# Side-chain swaps in a nanobody designed against a bacterial cytochrome c

The target was a cytochrome c from Oxalobacteraceae, a member of a family of heme proteins best known for carrying electrons. The sequence used may represent one domain of the protein.

Target sequence: MINLNKLMQKLVLAALALSAQAVLAQDTLEAGKKLFTESAVPACALCHRLKHADAAGEIGPVLDELRPDAAQVEKAIRNGIGQMPAFTTLSESDIKLLAKYVSEVAGK

The binder was a nanobody (VHH) of 116 residues.

Starting sequence: QLQLVESGGGLVQAGGSMRLSCAASGSISNYIMGWHRQAPGKQRELVAAIWGGFYSYDDSVKGRFTISRDNTKNTVYLQMNSLKVEDTAVYYCARRDNGGARQKYWGQGTQVTVSS

In silico complex, binder last:
């Protein structure tokens, strides 16, 4: 017979894990938005349109329509492309966070 | 007054392949070019987009569809493989302009019908 206290403990632990994942995802989105709008120099929002970030830049491609994946965003940030400069002062963790943010919110 | 004209649609059996073309009356360089589709009773949805060597695909078509372009012919292509009945739709080509207006131009569409 299944121990009800042990089953309740497993259900509580599963619920806590699900809640923690939601909080971490929310923090990632807020940190990514801050990188996109404030921390990167020049700010990504000055050139790119991205609805989630309330960005209305008119120089680069509209990210909600291009919907690049994370690998493509990382390459663009590291290497630049055309008028978009390479962002050599962003840390590796900032680049990956920014790439994850953009790829997850573009077109959503 | 850019004009976009899709061609290559028609009837195809499930599992088959089809290539759509979109001829533009002007330059497609440095603009996001996209393919969208609208099935009966559904909203128009993005299928694939391309810009500057970058591209993306809706999850429902990844691995089956390939967007490409030829800037010298001002033409965008959609190669559709392993077609499914749910791919049946009118397919539209679009160009998103740059700048403040960010005008989006649409073709008239081409019907793709996938029979089982």
């Amino acid at each position: 017979m299944i121990n009800l206290n042990k089953l309740m403990q497993k259900l509580v632990l599963a619920a806590l894990a699900l809640s923690a994942q939601a909080v971490l995802a929310q923090d990632t989105l807020e940190a990514g938005k801050k990188l996109f709008t404030e921390s990167a120099v020049p700010a990504c929002a000055l050139c790119h349109r991205l609805k989630h970030a309330d960005a209305a830049g008119e120089i680069g491609p509209v990210l909600d329509e291009l919907r690049p994946d994370a690998a493509q965003v990382e390459k663009a940030i590291r290497n630049g492309i055309g008028q978009m400069p390479a962002f050599t002062t962003l840390s590796e963790s900032d680049i990956k966070l920014l790439a994850k943010y953009v790829s997850e919110v573009a077109g959503k | 007054q850019l004009q976009l004209v899709e061609s290559g649609g028609g009837l195809v059996q499930a599992g088959g392949s089809m290539r759509l073309s979109c001829a533009a009356s002007g330059s497609i360089s440095n603009y996001i070019m996209g393919w969208h589709r609208q099935a009966p009773g559904k909203q128009r949805e993005l299928v694939a987009a391309i810009w500057g060597g970058f591209y993306s695909y809706d999850d429902s078509v990844k691995g089956r569809f390939t967007i490409s372009r030829d800037n010298t012919k001002n033409t965008v292509y959609l190669q559709m493989n392993s077609l499914k009945v749910e791919d049946t739709a009118v397919y539209y080509c679009a160009r998103r302009d740059n700048g403040g207006a960010r005008q989006k131009y649409w073709g008239q569409g081409t019907q793709v019908t996938v029979s089982s």

Residues are numbered sequentially along each chain, not by an antibody numbering scheme. All structures were computed, and each binding outcome is a prediction drawn from a modelled interface, not a measurement.

The site on the target combined the helical residues E65, L66, Q72 and A76 with the loop residues R49, G57 to V62, R67 and I81. In the starting model, binder I32 in CDR1 and W51 and F54 in CDR2 covered its largely nonpolar part. Binder Y55 and S56 added hydrogen bonds, and framework L46 rested against target R67. From CDR3, binder R96 and K104 paired with target E65, while binder R102 lay against target R49 and E58.

Each mutant was built on the best design so far, called the incumbent, and ranked against it.

## The loop contacts at target I81 and E58

The G52D and G100P double mutant showed improved predicted binding relative to the starting design. In CDR2, binder G52 had made no lasting contact, whereas D52 lay against target I81. In CDR3, binder G100 had only grazed target E58, and P100 settled against it.

Both swaps put a side chain where there had been none, and replacing glycine may also have made the loops less flexible. Neither was tested alone, so the gain belonged to the pair. Both were carried forward in the new incumbent.

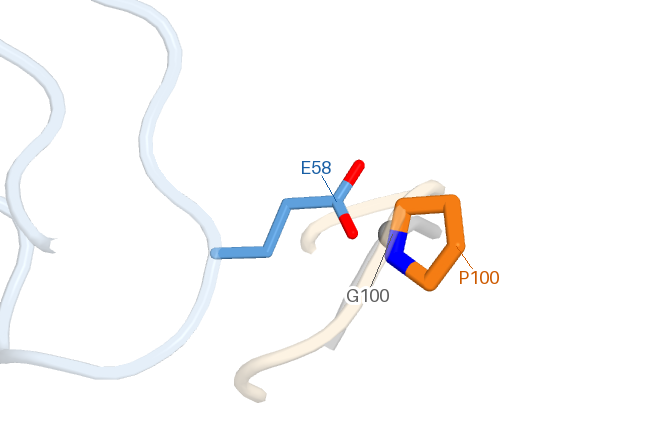
The binder swap G100P beside target E58, with the old residue in gray, the new side chain in orange and the target in blue. Each close-up shows one of several predicted models, with close polar atoms joined by dashes; a bond that most other predictions lack is treated as absent in the text.

## The surface from target P61 to R67

Relative to the incumbent, I32R was predicted to bind far worse. The binder's isoleucine in CDR1 had nestled against target P61, V62 and L66, and with arginine there the nanobody could not be placed reliably on the target. A long, charged side chain was probably a poor match for this nonpolar patch, where it would have to shed water with little in return. The incumbent kept I32.

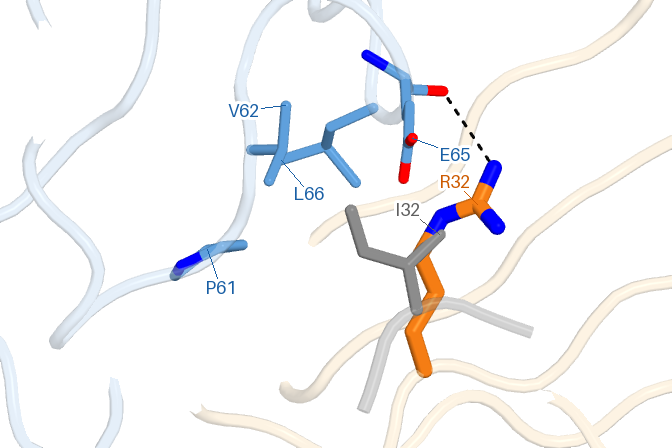
The binder swap I32R, with target P61, V62, E65 and L66.

The R96W swap seemed to hurt badly in the prediction. Binder R96 in CDR3 had lain along target E65 and formed a salt bridge with it, whereas the mutant gave no trustworthy binding geometry. Tryptophan cannot supply the positive charge, and its rigid ring needs a differently shaped space. Either could have caused the loss, and R96 stayed.

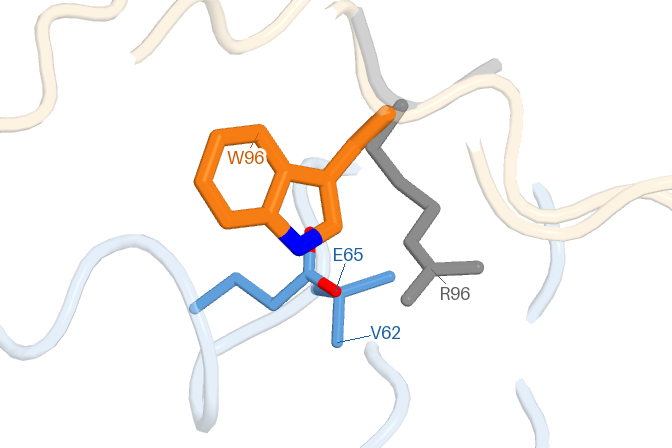
The binder swap R96W near target V62 and E65, with the mutant laid onto the incumbent's pose.

With I32H and Y55F together, the binder's modelled hold on the target loosened sharply. In the incumbent, binder I32 had touched target P61, V62 and L66, and the backbone of binder Y55 had hydrogen-bonded to target Q72. The mutant had no dependable pose in which to follow these contacts.

Phenylalanine retains the backbone atoms that made that bond, which made the polar histidine on a nonpolar patch the likelier culprit. The pair could not establish this, and neither swap was kept.

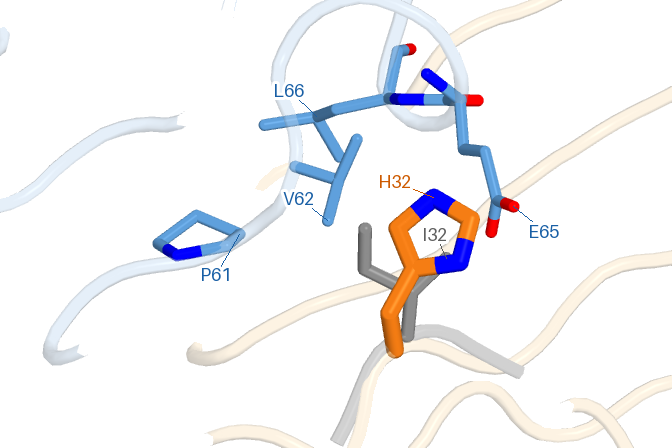
The binder swap I32H, with target P61, V62, E65 and L66.

The S56W mutant showed greatly reduced predicted binding. Binder S56 in CDR2 had formed a hydrogen bond to the backbone of target L66 and sat against target R67. With tryptophan, no convincing complex emerged. A serine close enough to bond to the target's main chain probably had little room around it, so a bulky ring could have both removed the bond and pushed the surfaces apart. The swap was dropped.

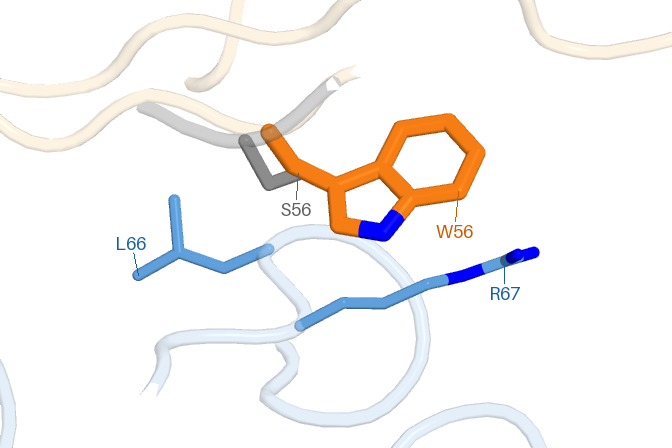
The binder swap S56W, with target L66 and R67.

## The polar contacts at target E58, Q72, R49 and E65

Relative to the incumbent, G99S was predicted to bind worse. Binder G99 in CDR3 had shared a main-chain hydrogen bond with target E58, but S99 only brushed that residue. Nearby, binder R102 lost its contacts with target E58 and V62 and its hydrogen bond to the backbone of target G60.

Glycine allows backbone angles that other residues find costly, so even a small side chain may have reshaped the loop and displaced a neighbour. G99 was retained.

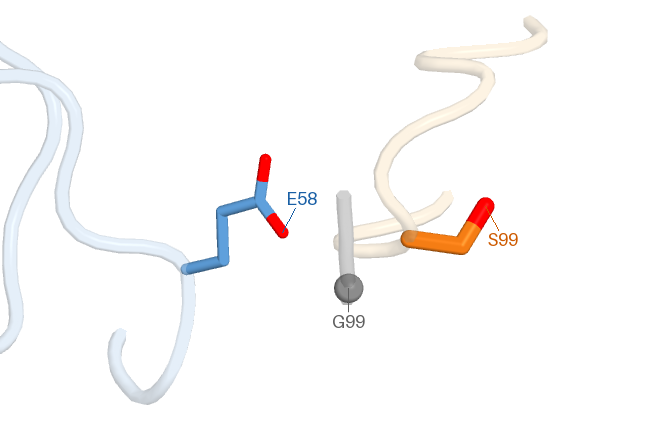
The binder swap G99S beside target E58.

The Y55H swap seemed to do essentially nothing to computed binding. Binder H55 made the same backbone hydrogen bond to target Q72 as the tyrosine had. Because the contact ran through the main chain, the choice between these rings apparently mattered little. With no gain to carry forward, the incumbent kept Y55.

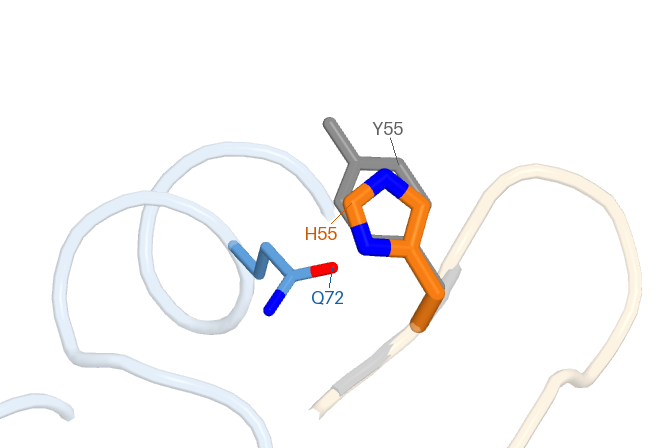
The binder swap Y55H beside target Q72.

With R102L, the binder's predicted hold on the target tightened. Binder R102 had touched target R49, E58 and V62 and hydrogen-bonded to the backbone of target G57 and G60, but it had also held its positive charge close to that of R49. Leucine gave up the other contacts and kept the one with R49, now without the like charge.

The bonding elsewhere in CDR3 changed too. Binder N98 gained hydrogen bonds to the backbone of target E58, I59 and G60, while binder G99 lost its bond to E58. Relief of charge repulsion, the new role of N98, or both could have accounted for the gain. This mutant became the incumbent.

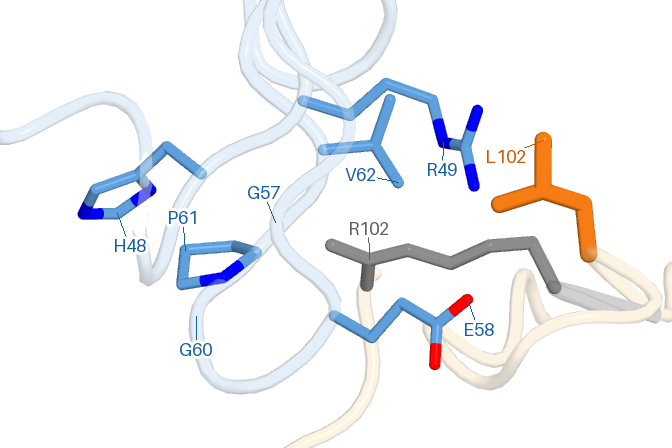
The binder swap R102L, with target H48, R49, G57, E58, G60, P61 and V62.

The K104R mutant showed about the same predicted binding as the incumbent. Binder K104 in CDR3 had formed a salt bridge with target E65, and R104 preserved it. The position seemed to need a positive charge within reach of the glutamate more than a particular shape, although no neutral residue was tried. K104 stayed.

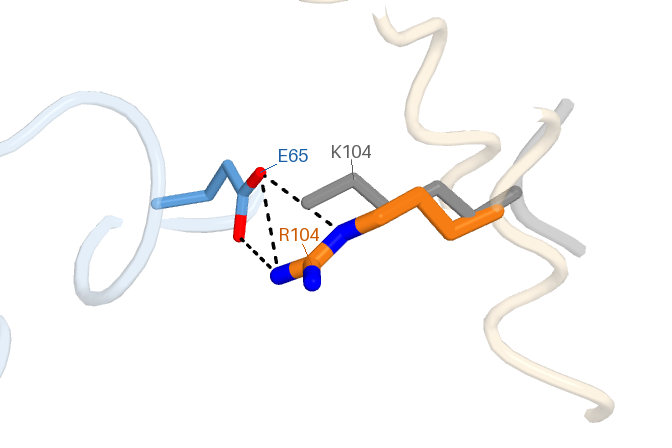
The binder swap K104R beside target E65.

## CDR2 and the patch around target I81

Relative to the incumbent, W51V was predicted to bind far worse. Binder W51 had spanned target P61, L66 and I81, whereas valine reached only P61 and L66. Binder S56 also lost its contact with target R67, and binder N98 its hydrogen bond to the backbone of target E58. A new contact between binder Y55 and target Q72 did not compensate.

Nonpolar character alone appeared insufficient here, and the breadth of the indole ring was probably needed to bridge the patch. The incumbent kept W51.

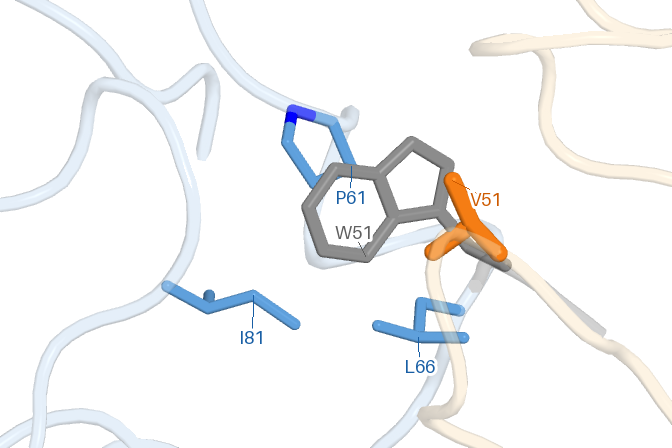
The binder swap W51V, with target P61, L66 and I81.

The D52I swap seemed to hurt modelled binding. Both side chains lay against target I81, so the local contact did not explain the result, and making it more hydrophobic brought no benefit. Farther away, binder N98 lost its hydrogen bonds to the backbone of target E58 and G60. The branched isoleucine may have altered how the nanobody was seated, though that remained uncertain. D52 was retained.

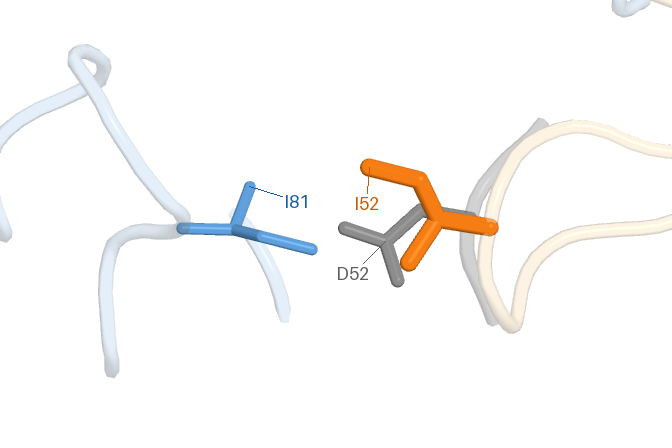
The binder swap D52I beside target I81.

With F54N, the binder's predicted hold became much looser. The ring of binder F54 had covered target L66, Q72, A76 and I81, and without it the model settled on no reliable arrangement of the two proteins. Asparagine is smaller and polar, and presumably could not fill the same mostly nonpolar space. The swap was set aside.

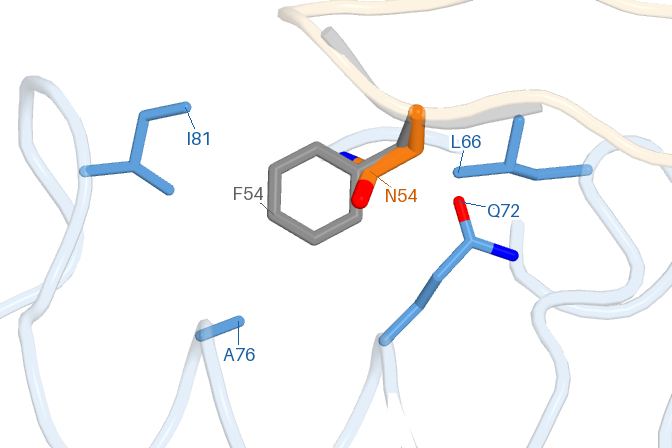
The binder swap F54N near target L66, Q72, A76 and I81, with the mutant superimposed on the incumbent's pose.

## The target backbone from E58 to G60

The N98K mutant showed sharply reduced predicted binding. Binder N98 had rested on target G60 and hydrogen-bonded to the backbone of target E58, I59 and G60, whereas K98 made no persistent contact with the target. The short amide of asparagine can both donate and accept hydrogen bonds, which suits an exposed main chain. The lysine side chain can only donate, and was probably too long for this spot. N98 stayed.

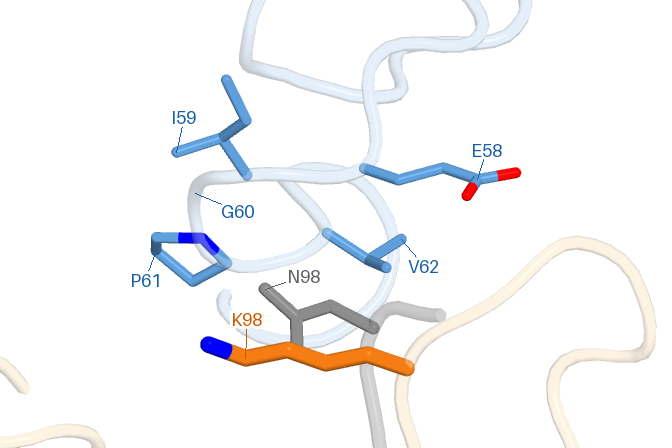
The binder swap N98K, with target E58, I59, G60, P61 and V62.

## CDR1 and CDR2 around target L66

Relative to the incumbent, the mutant carrying I32T and S56P was expected to bind far worse. Binder I32 had contacted target P61, V62, E65 and L66, while binder S56 had bonded to the backbone of target L66 and touched target R67. The mutant's placement was too uncertain to assign contacts.

Threonine offers less nonpolar surface than isoleucine, and proline removes the serine hydroxyl while constraining the backbone. Either or both could have been responsible, and neither was kept.

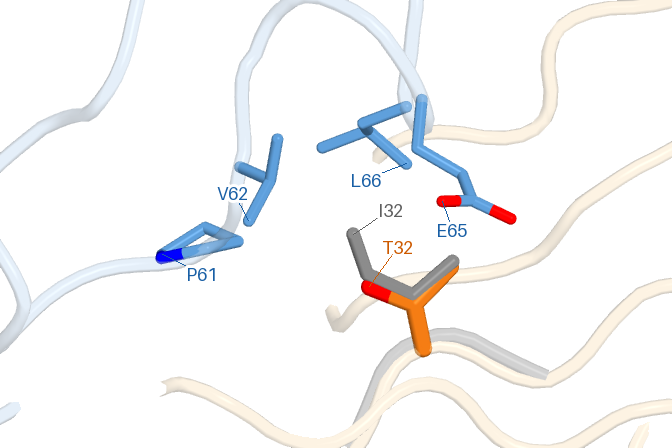
The binder swap I32T near target P61, V62, E65 and L66, with the mutant laid onto the incumbent's pose.

The I32L swap seemed to help predicted binding. Binder L32 kept the contacts with target V62, E65 and L66 but no longer touched target P61. Elsewhere, binder L46 gained a contact with target E65, binder R96 met target V62, and binder G99 regained its main-chain bond with target E58. In exchange, binder N98 lost its bonds to target E58 and G60, and binder P100 came away from E58.

Leucine matches isoleucine in size and nonpolar character but branches farther from the backbone, which may have let the surfaces settle together more favorably. With contacts both gained and lost, no single one explained the result. This mutant became the incumbent.

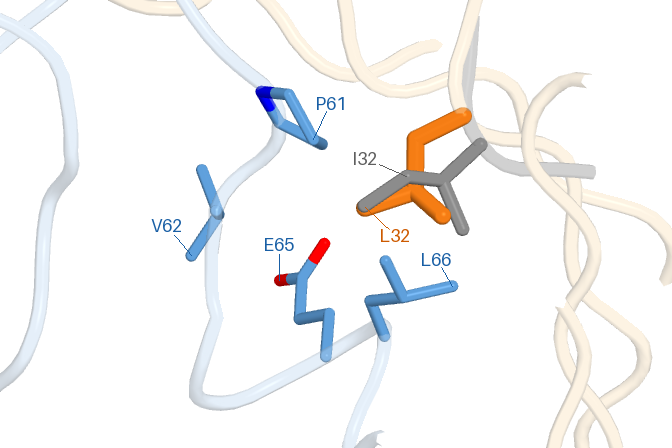
The binder swap I32L, with target P61, V62, E65 and L66.

With W51V and S56V together, the binder's computed hold loosened greatly. Binder W51 had stretched across target P61, L66 and I81, and binder S56 had engaged the L66 backbone and target R67. No credible bound pose remained after the swaps. W51V alone had already been very costly in an earlier incumbent. Losing the serine hydroxyl may have added to the damage, but S56V was not isolated. The incumbent was unchanged.

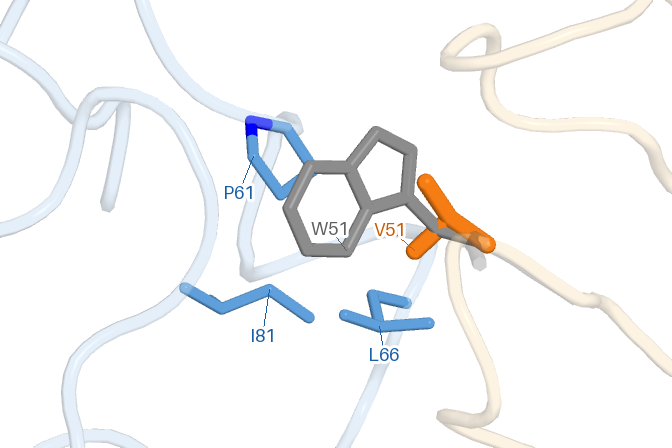
The binder swap W51V near target P61, L66 and I81, with the mutant superimposed on the incumbent's pose.

## The whole interface

The best design of the series carried I32L, G52D, G100P and R102L. It ranked far above the starting design in predicted binding, and its interface was modelled with confidence.

Final sequence: QLQLVESGGGLVQAGGSMRLSCAASGSISNYLMGWHRQAPGKQRELVAAIWDGFYSYDDSVKGRFTISRDNTKNTVYLQMNSLKVEDTAVYYCARRDNGPALQKYWGQGTQVTVSS

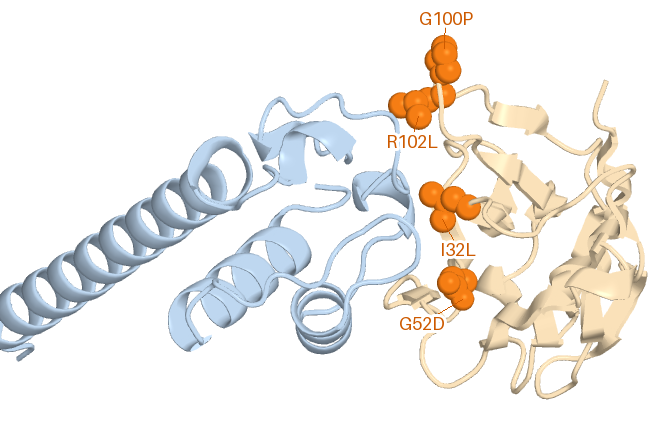
The whole final complex, with the target in pale blue, the binder in pale orange and the side chains that differ from the start as orange spheres.

## What this target wanted from a binder

The predictions favored well-fitted nonpolar side chains over target P61, V62, L66 and I81. That meant large aromatics at binder positions 51 and 54 and an aliphatic residue at 32, where leucine outranked isoleucine. Beside them, binder position 56 did best as a small serine bonded to the target backbone, while 55 accepted either tyrosine or histidine.

In CDR3, the predictions favored positive charge facing target E65, from binder R96 and either lysine or arginine at 104. Next to target R49, they preferred neutral leucine to arginine at binder position 102. Binder N98 and G99 suited the exposed backbone of target E58 and I59, and binder D52 and P100 were favored as a pair over glycines.

The swaps to avoid, according to the models, were those that put charge at binder position 32, shrank the aromatics at 51 or 54, placed tryptophan at 56 or 96, or exchanged N98 for lysine. Serine at 99 and isoleucine at 52 carried smaller but clear penalties. Polar residues at 32 also looked unfavorable, although histidine and threonine were tested only alongside other swaps.